Student: The target is a Rieske domain-containing protein from Bacteroidota: MERREFVKASCKLCLLGAAGLMLPGMINTAKAGNDKYYKTKVNDQNQLEIPLSLFDETTLQIVRVKGWDYDLAVHKKEDGTFAAMLMKCTHMDNQLSITGSGFTCSMHGSQYDKDGKVVKGPAETPLLQYKAIINQNTIIISE
The starting minibinder is: MSDKERFLRLIREDPLLHELRLDFSKEARKNDPDVHDNGEFFAEFTLEGLKNKEFRKLLKEFLEENPGYRRFKELVEEIVKSQ

The two are predicted to dock like this:
Amino acid sequence: MERREFVKASCKLCLLGAAGLMLPGMINTAKAGNDKYYKTKVNDQNQLEIPLSLFDETTLQIVRVKGWDYDLAVHKKEDGTFAAMLMKCTHMDNQLSITGSGFTCSMHGSQYDKDGKVVKGPAETPLLQYKAIINQNTIIISE
Amino acid sequence: MSDKERFLRLIREDPLLHELRLDFSKEARKNDPDVHDNGEFFAEFTLEGLKNKEFRKLLKEFLEENPGYRRFKELVEEIVKSQ
Repeated sequence: MERREFVKASCKLCLLGAAGLMLPGMINTAKAGNDKYYKTKVNDQNQLEIPLSLFDETTLQIVRVKGWDYDLAVHKKEDGTFAAMLMKCTHMDNQLSITGSGFTCSMHGSQYDKDGKVVKGPAETPLLQYKAIINQNTIIISE
Repeated sequence: MSDKERFLRLIREDPLLHELRLDFSKEARKNDPDVHDNGEFFAEFTLEGLKNKEFRKLLKEFLEENPGYRRFKELVEEIVKSQ
């Protein structure tokens, strides 16, 4: 059995567990995550479009893109421009968590500031940045 | 040290198991986009799955055909023996 086949078969059993075939002991930490995010998809021009109004009362939004393995963090800067950062640890590709105004990798303890710059290793490079520009009432995000 | 802590430590230390955990998390996210894997999801699933006959068979077959996962196999065997 190849690794990919094992992963798919294991995830099938995980789904059956969520349907009550696996015991409840898996519940709390297994699905712990960010409950507030904006769901979207890439448009026909390979761009993300999110409402500017998402930032009326907050400076940070998590954008969950259909089909992506990682979420995007979008931060409204003090000068009114936006930073868009892939929430993928640059050390070994672990998913990142929001910690205060920055990001933390739970695997090896890397930390990043609100602009995606490394503040604690073992990561050595900044988070992947996407272009984010305002067009009327929309933020357009692209590579 | 709890079995969960032993698993999380191995995921951090063993690049093969870390990569396997990442692939599992990406696949799980396709089926349930609310899955957020901070390393604990795979560990907890595996530990609970070791109580399940179908999962133990699946894992045994995988480990037999993929001998590079020696540390993972050893940990699984120790956990199963202590149940």
How does it sit?

Tutor: Binder F24, F45, L58 and F62 lie against the target's N-terminal helix. Binder I11, R12 and H18 meet target M107, while R29 and D34 form salt bridges with target D71 and R64, respectively. All structures and binding effects here are computed predictions, not measurements.

Student: What's the effect of D23Q with D37E on binding?

Tutor: Strongly negative, as predicted. Q23 loses the salt bridge to target R3 and the binder shifts, while E37 retains a backbone hydrogen bond to target Q95. The lost charge may matter, but neither mutation is tested alone.

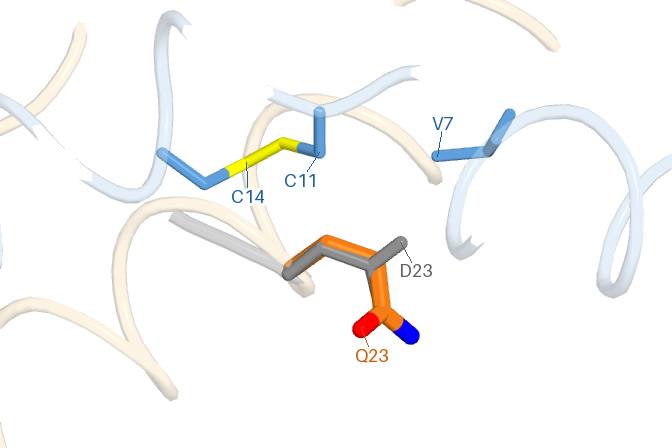
D23Q near target V7, C11 and C14, with the old side chain gray, the new orange and target residues blue. Each close-up shows one of several predicted models, with close polar atoms joined by dashes; some don't hold up in repeat predictions, and the text doesn't count them.

Student: Is binding preserved in the E44S, E48Y candidate?

Tutor: Yes, essentially preserved in the model. Both new side chains touch target M26, giving up a hydrogen bond to target T29 and packing against its M22. Those contacts seem dispensable, and the starting design remains the baseline.

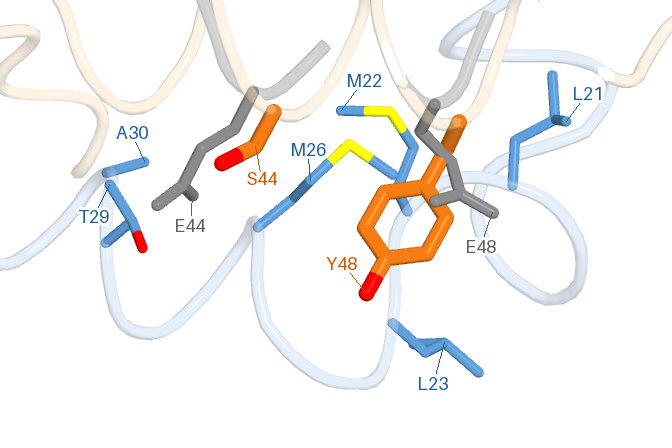
E44S and E48Y near target M22, M26 and T29.

Student: What would you expect S25V with P33I to do to binding strength?

Tutor: Probably strengthen it, so both enter the baseline. I33 trades proline's backbone hydrogen bond to target R64 for packing against target L15 and A30. V25 grazes target Q95, where serine had no steady partner. Added hydrophobic contact may explain the predicted gain.

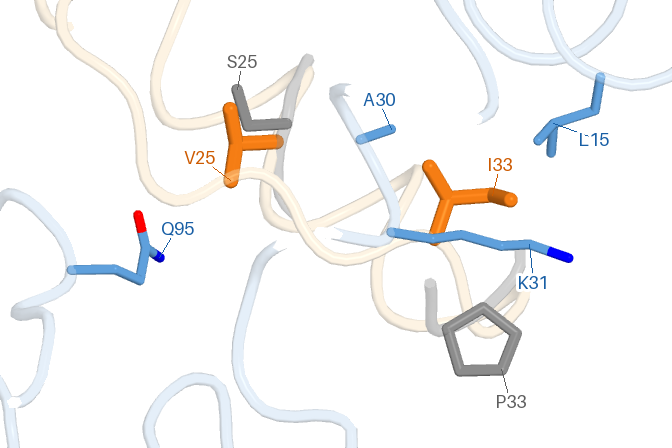
S25V and P33I near target L15, A30 and Q95.

Student: How does K26F with D34N look for binding?

Tutor: Poor; predicted binding deteriorates sharply. F26 adds contact with target Q95, but N34 loses the salt bridge to target R64 and a backbone hydrogen bond with its A30. A neutral amide may be a poor substitute for an acid beside arginine.

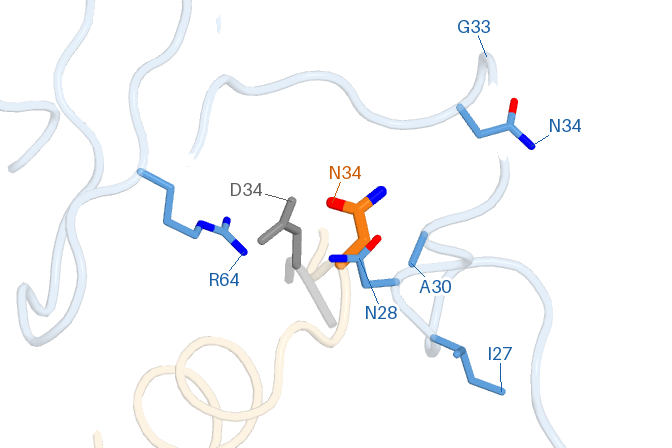
D34N near target A30, N34 and R64.

Student: After L22W and L58Y, how well does it bind?

Tutor: Much less well than the baseline, by prediction. W22 leaves target D93 for Y70 and Q95, and Y58 adds target L13. Binder F24 and F41 lose target C14, suggesting that the bulkier rings disturb packing elsewhere.

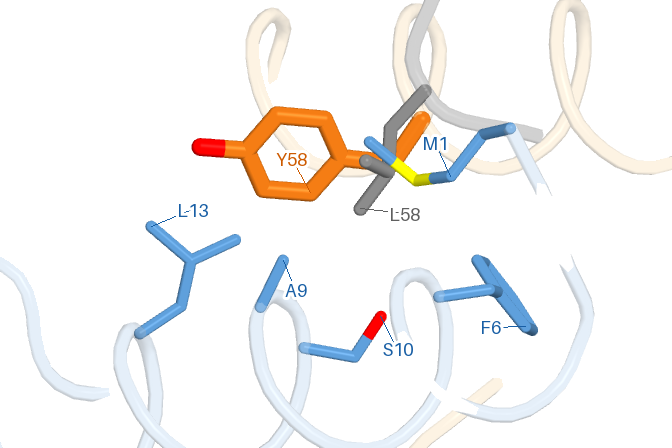
L58Y near target M1, F6, A9 and L13.

Student: What's the effect of H36E with E44D?

Tutor: Neutral, computationally. Position 36 loses contact with target G33 and a hydrogen bond to target L96, apparently at little cost, and position 44 remains marginal. Neither mutation is kept.

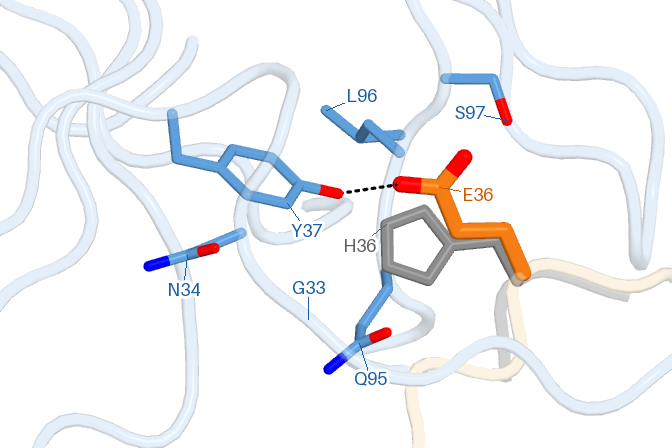
H36E near target G33, L96 and S97.

Student: Does binding survive R21M with E65D?

Tutor: It's predicted to survive and improve, making this the baseline. M21 gives up a hydrogen bond to target N94 but stays against target M107, plausibly a good partner for an uncharged, greasy chain. The shorter D65 still bonds to the backbone of target M1. Either could be responsible.

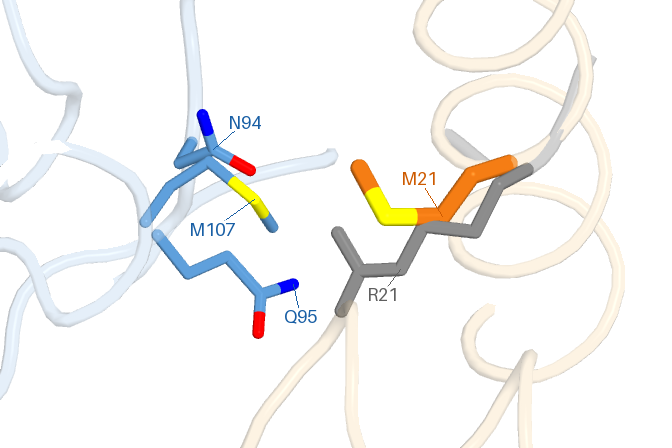
R21M near target N94, Q95 and M107.

Student: What should R12W with F62H do to binding?

Tutor: Weaken it greatly, the prediction says. W12 still touches target M107 and H108 but loses its backbone hydrogen bond to the latter. H62 adds a bond to target M1, yet its more polar ring may suit target F6 less well.

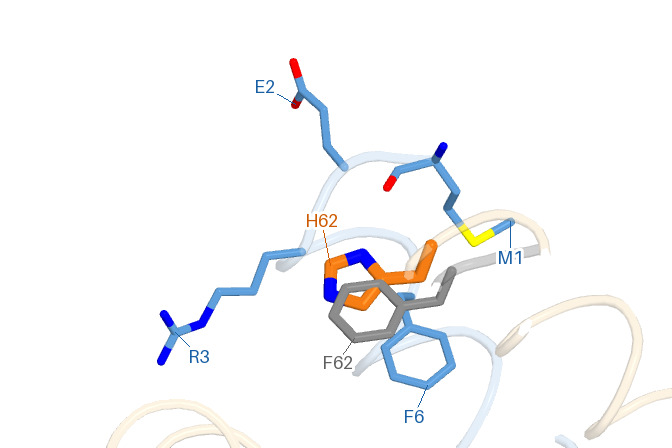
F62H near target M1, R3 and F6.

Student: How does the R29D, H36L candidate look?

Tutor: Very poor for predicted binding, with no reliable placement of the binder. R29 had paired with target D71 and bonded to the backbone of target W68 and D69; aspartate might be repelled there. Leucine also lacks the hydrogen-bonding ring that met target G33.

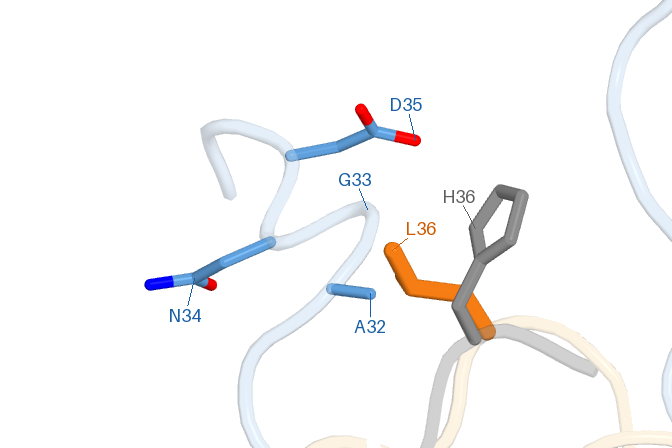
H36L near target A32, G33 and N34.

Student: How well does it bind after H18S and D37L?

Tutor: Probably far less well, and the modelled pose is uncertain. Previously H18 nestled against target M92 and M107 and bonded to its N94, while D37 bonded to target S106. Serine may be too small, and leucine too nonpolar.

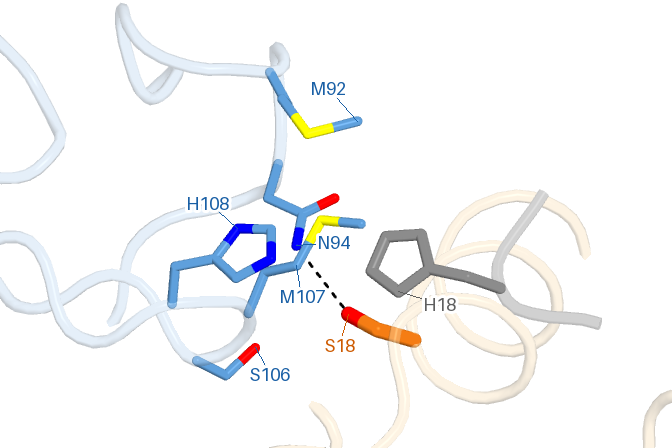
H18S near target M92, N94 and M107.

Student: What's the effect of H18M with F41V?

Tutor: Strongly negative in the model, which cannot place the binder confidently. Methionine probably cannot replace histidine's bond to target N94, and valine may underfill the space beside target C14, T29 and A30.

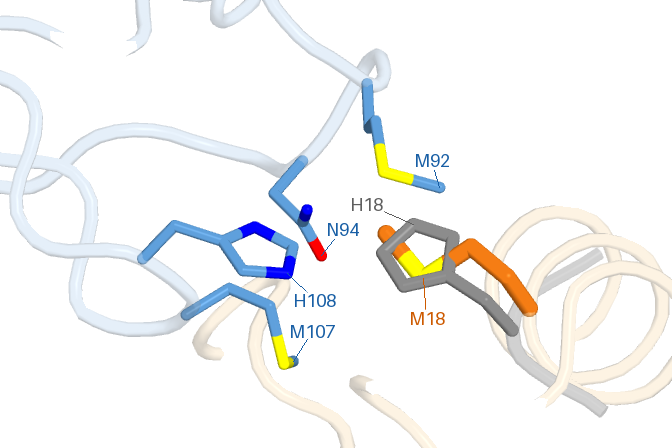
H18M near target M92, N94 and M107.

Student: Is binding preserved with E54K and E61Q?

Tutor: No, predicted binding is reduced. K54 leaves target L13 and only brushes its L21, while Q61 loses a faint contact with target M1. The binder shifts, pulling its E19 and L20 off target R3, perhaps because of the altered charge.

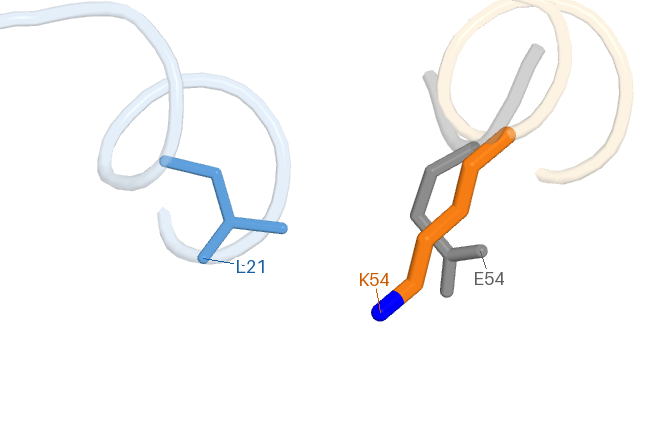
E54K near target L21.

Student: What would you expect from E19D with L22E?

Tutor: Much weaker predicted binding, without a trustworthy pose. L22 had rested on target D93 and N94, so glutamate could bring like charges together. Shortening E19 might also disturb its contact with target R3.

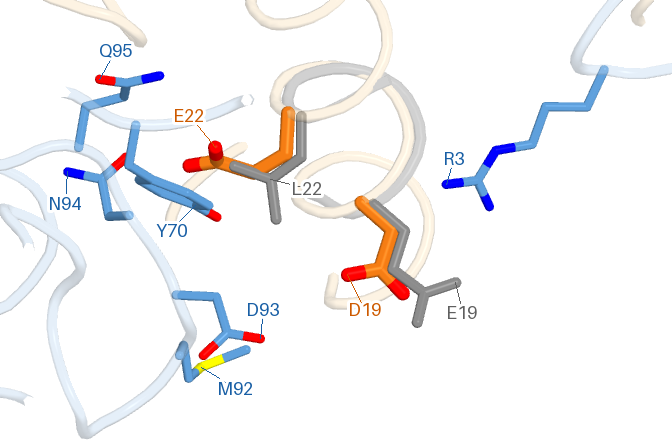
E19D and L22E near target R3, D93 and N94.

Student: How does I11V with D34W look?

Tutor: Poor; modelled binding deteriorates. V11 still reaches target M107, but W34 replaces the salt bridge to target R64 with packing on that arginine and target Y37, and the pose moves. As with D34N, losing the acid is a plausible cause.

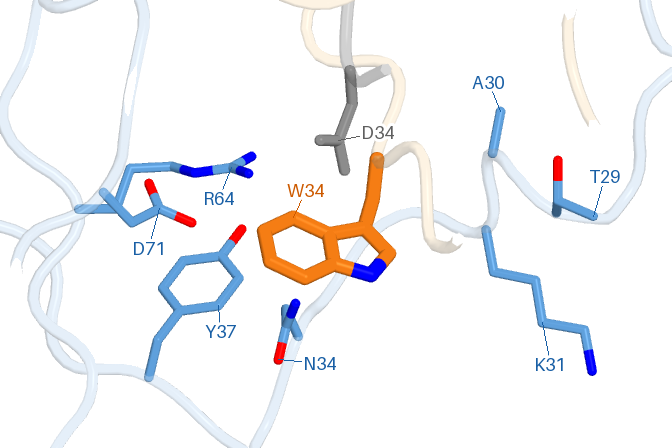
D34W near target N34, Y37 and R64.

Student: After H36E and L58I, how well does it bind?

Tutor: About as well as before, by prediction, so the baseline stands. I58 keeps target M1, F6 and A9 but loses L13, suggesting that a similar aliphatic chain suffices. E36 exchanges target A32 and G33 for glancing contacts.

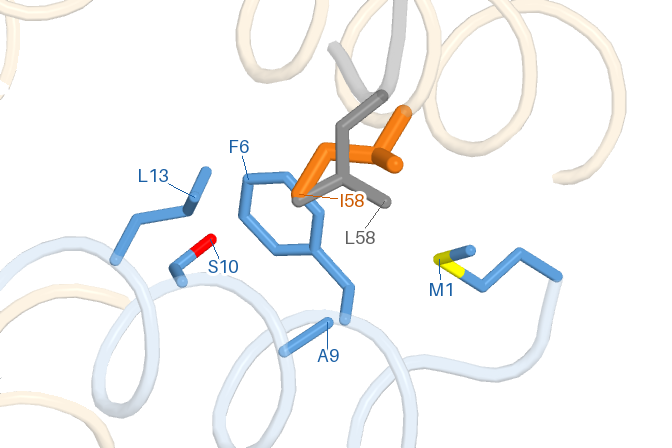
L58I near target M1, F6, A9 and L13.

Student: What's the effect of R29V with E54F?

Tutor: Strongly negative, with no dependable pose predicted. Valine cannot reproduce arginine's salt bridge to target D71 or its side-chain hydrogen bonds. That is a likely cost, though phenylalanine replacing E54 beside target L13 may contribute.

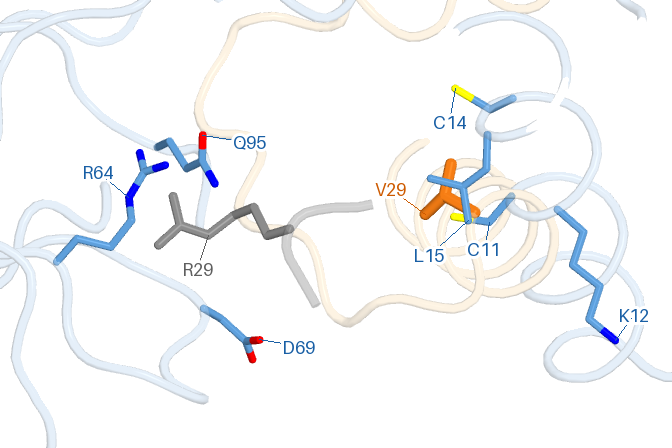
R29V near target L15, R64 and D69.

Student: Does the L58Y, F62P candidate preserve binding?

Tutor: No, computed binding falls steeply. P62 loses target R3 and F6, and Y58 slides from around target F6 toward K12 and L16 as the binder moves. Proline probably distorts the binder's fourth helix, besides removing an aromatic contact.

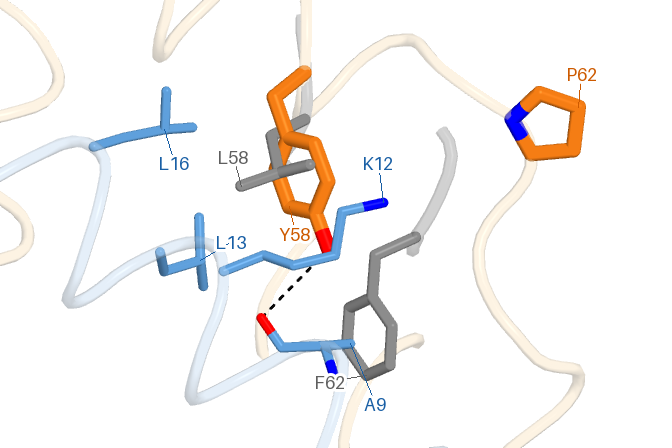
L58Y and F62P with target A9, K12, L13 and L16.

Student: What might D23E with N38E do to binding, if anything?

Tutor: Probably nothing, the model suggests, and neither is kept. E38 adds hydrogen bonds to target N94 and Q95, while E23 still touches target R3 but loses the salt bridge. Gain and loss may cancel.

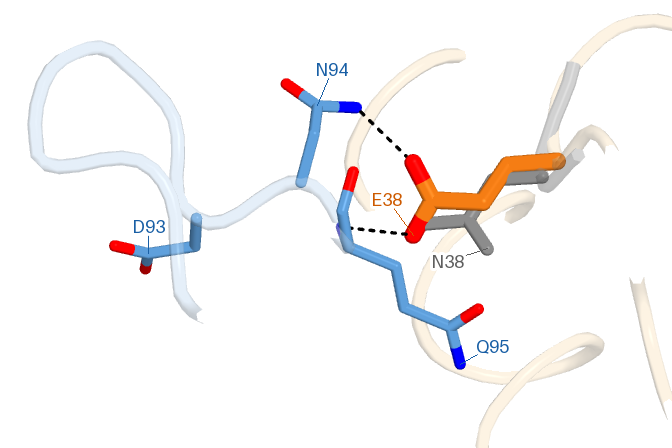
N38E near target D93, N94 and Q95.

Student: How does N38D with T46V look?

Tutor: Promising: predicted binding improves, and both are kept. Where N38 simply leaned on target Q95, D38 hydrogen-bonds to target N94 and Q95, including the latter's backbone. A carboxylate suits such amide donors. Position 46 has no steady target contact before or after, though V46 could help indirectly.

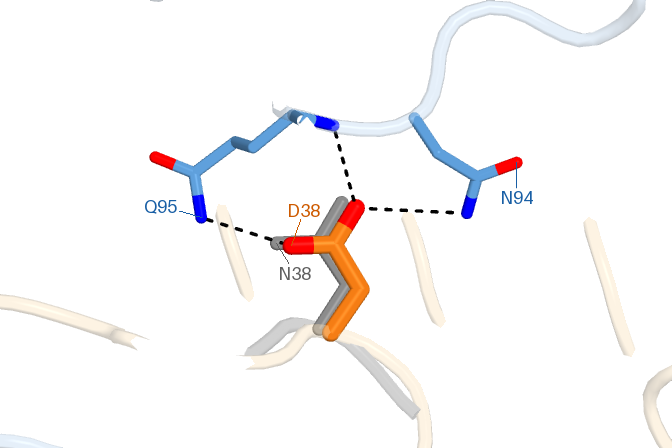
N38D near target N94 and Q95.

Student: Which design comes out best overall?

Tutor: The one carrying R21M, S25V, P33I, N38D, T46V and E65D: MSDKERFLRLIREDPLLHELMLDFVKEARKNDIDVHDDGEFFAEFVLEGLKNKEFRKLLKEFLEDNPGYRRFKELVEEIVKSQ
It is predicted to bind far better than the start, with a confidently modelled interface.

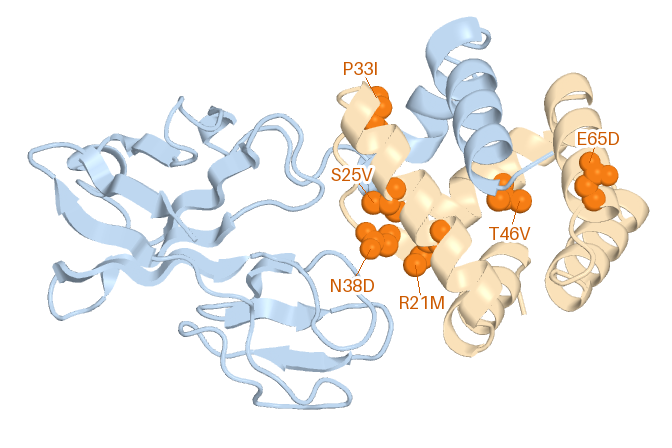
The final complex, with the target pale blue, the binder pale orange and side chains that differ from the start as orange spheres.

Student: So what does this target want from a binder?

Tutor: The predictions favor a hydrophobic face along the target's N-terminal helix, supplied by binder L20, F24, F45, F55, F62 and leucine or isoleucine at 58. They also favor covering target M107 with binder I11, R12, H18 and M21. Among polar contacts, they favor R29 facing target D71, D34 facing target R64, an acid at 23 near target R3, and D38 beside target N94 and Q95. Binder positions 36, 44 and 48 appear more forgiving.

They disfavor removing the charges at binder 23, 29 or 34, replacing H18 or F62, and putting tyrosine at 58 or tryptophan or glutamate at 22. Because the mutations come in pairs, each of these single-position preferences remains an inference.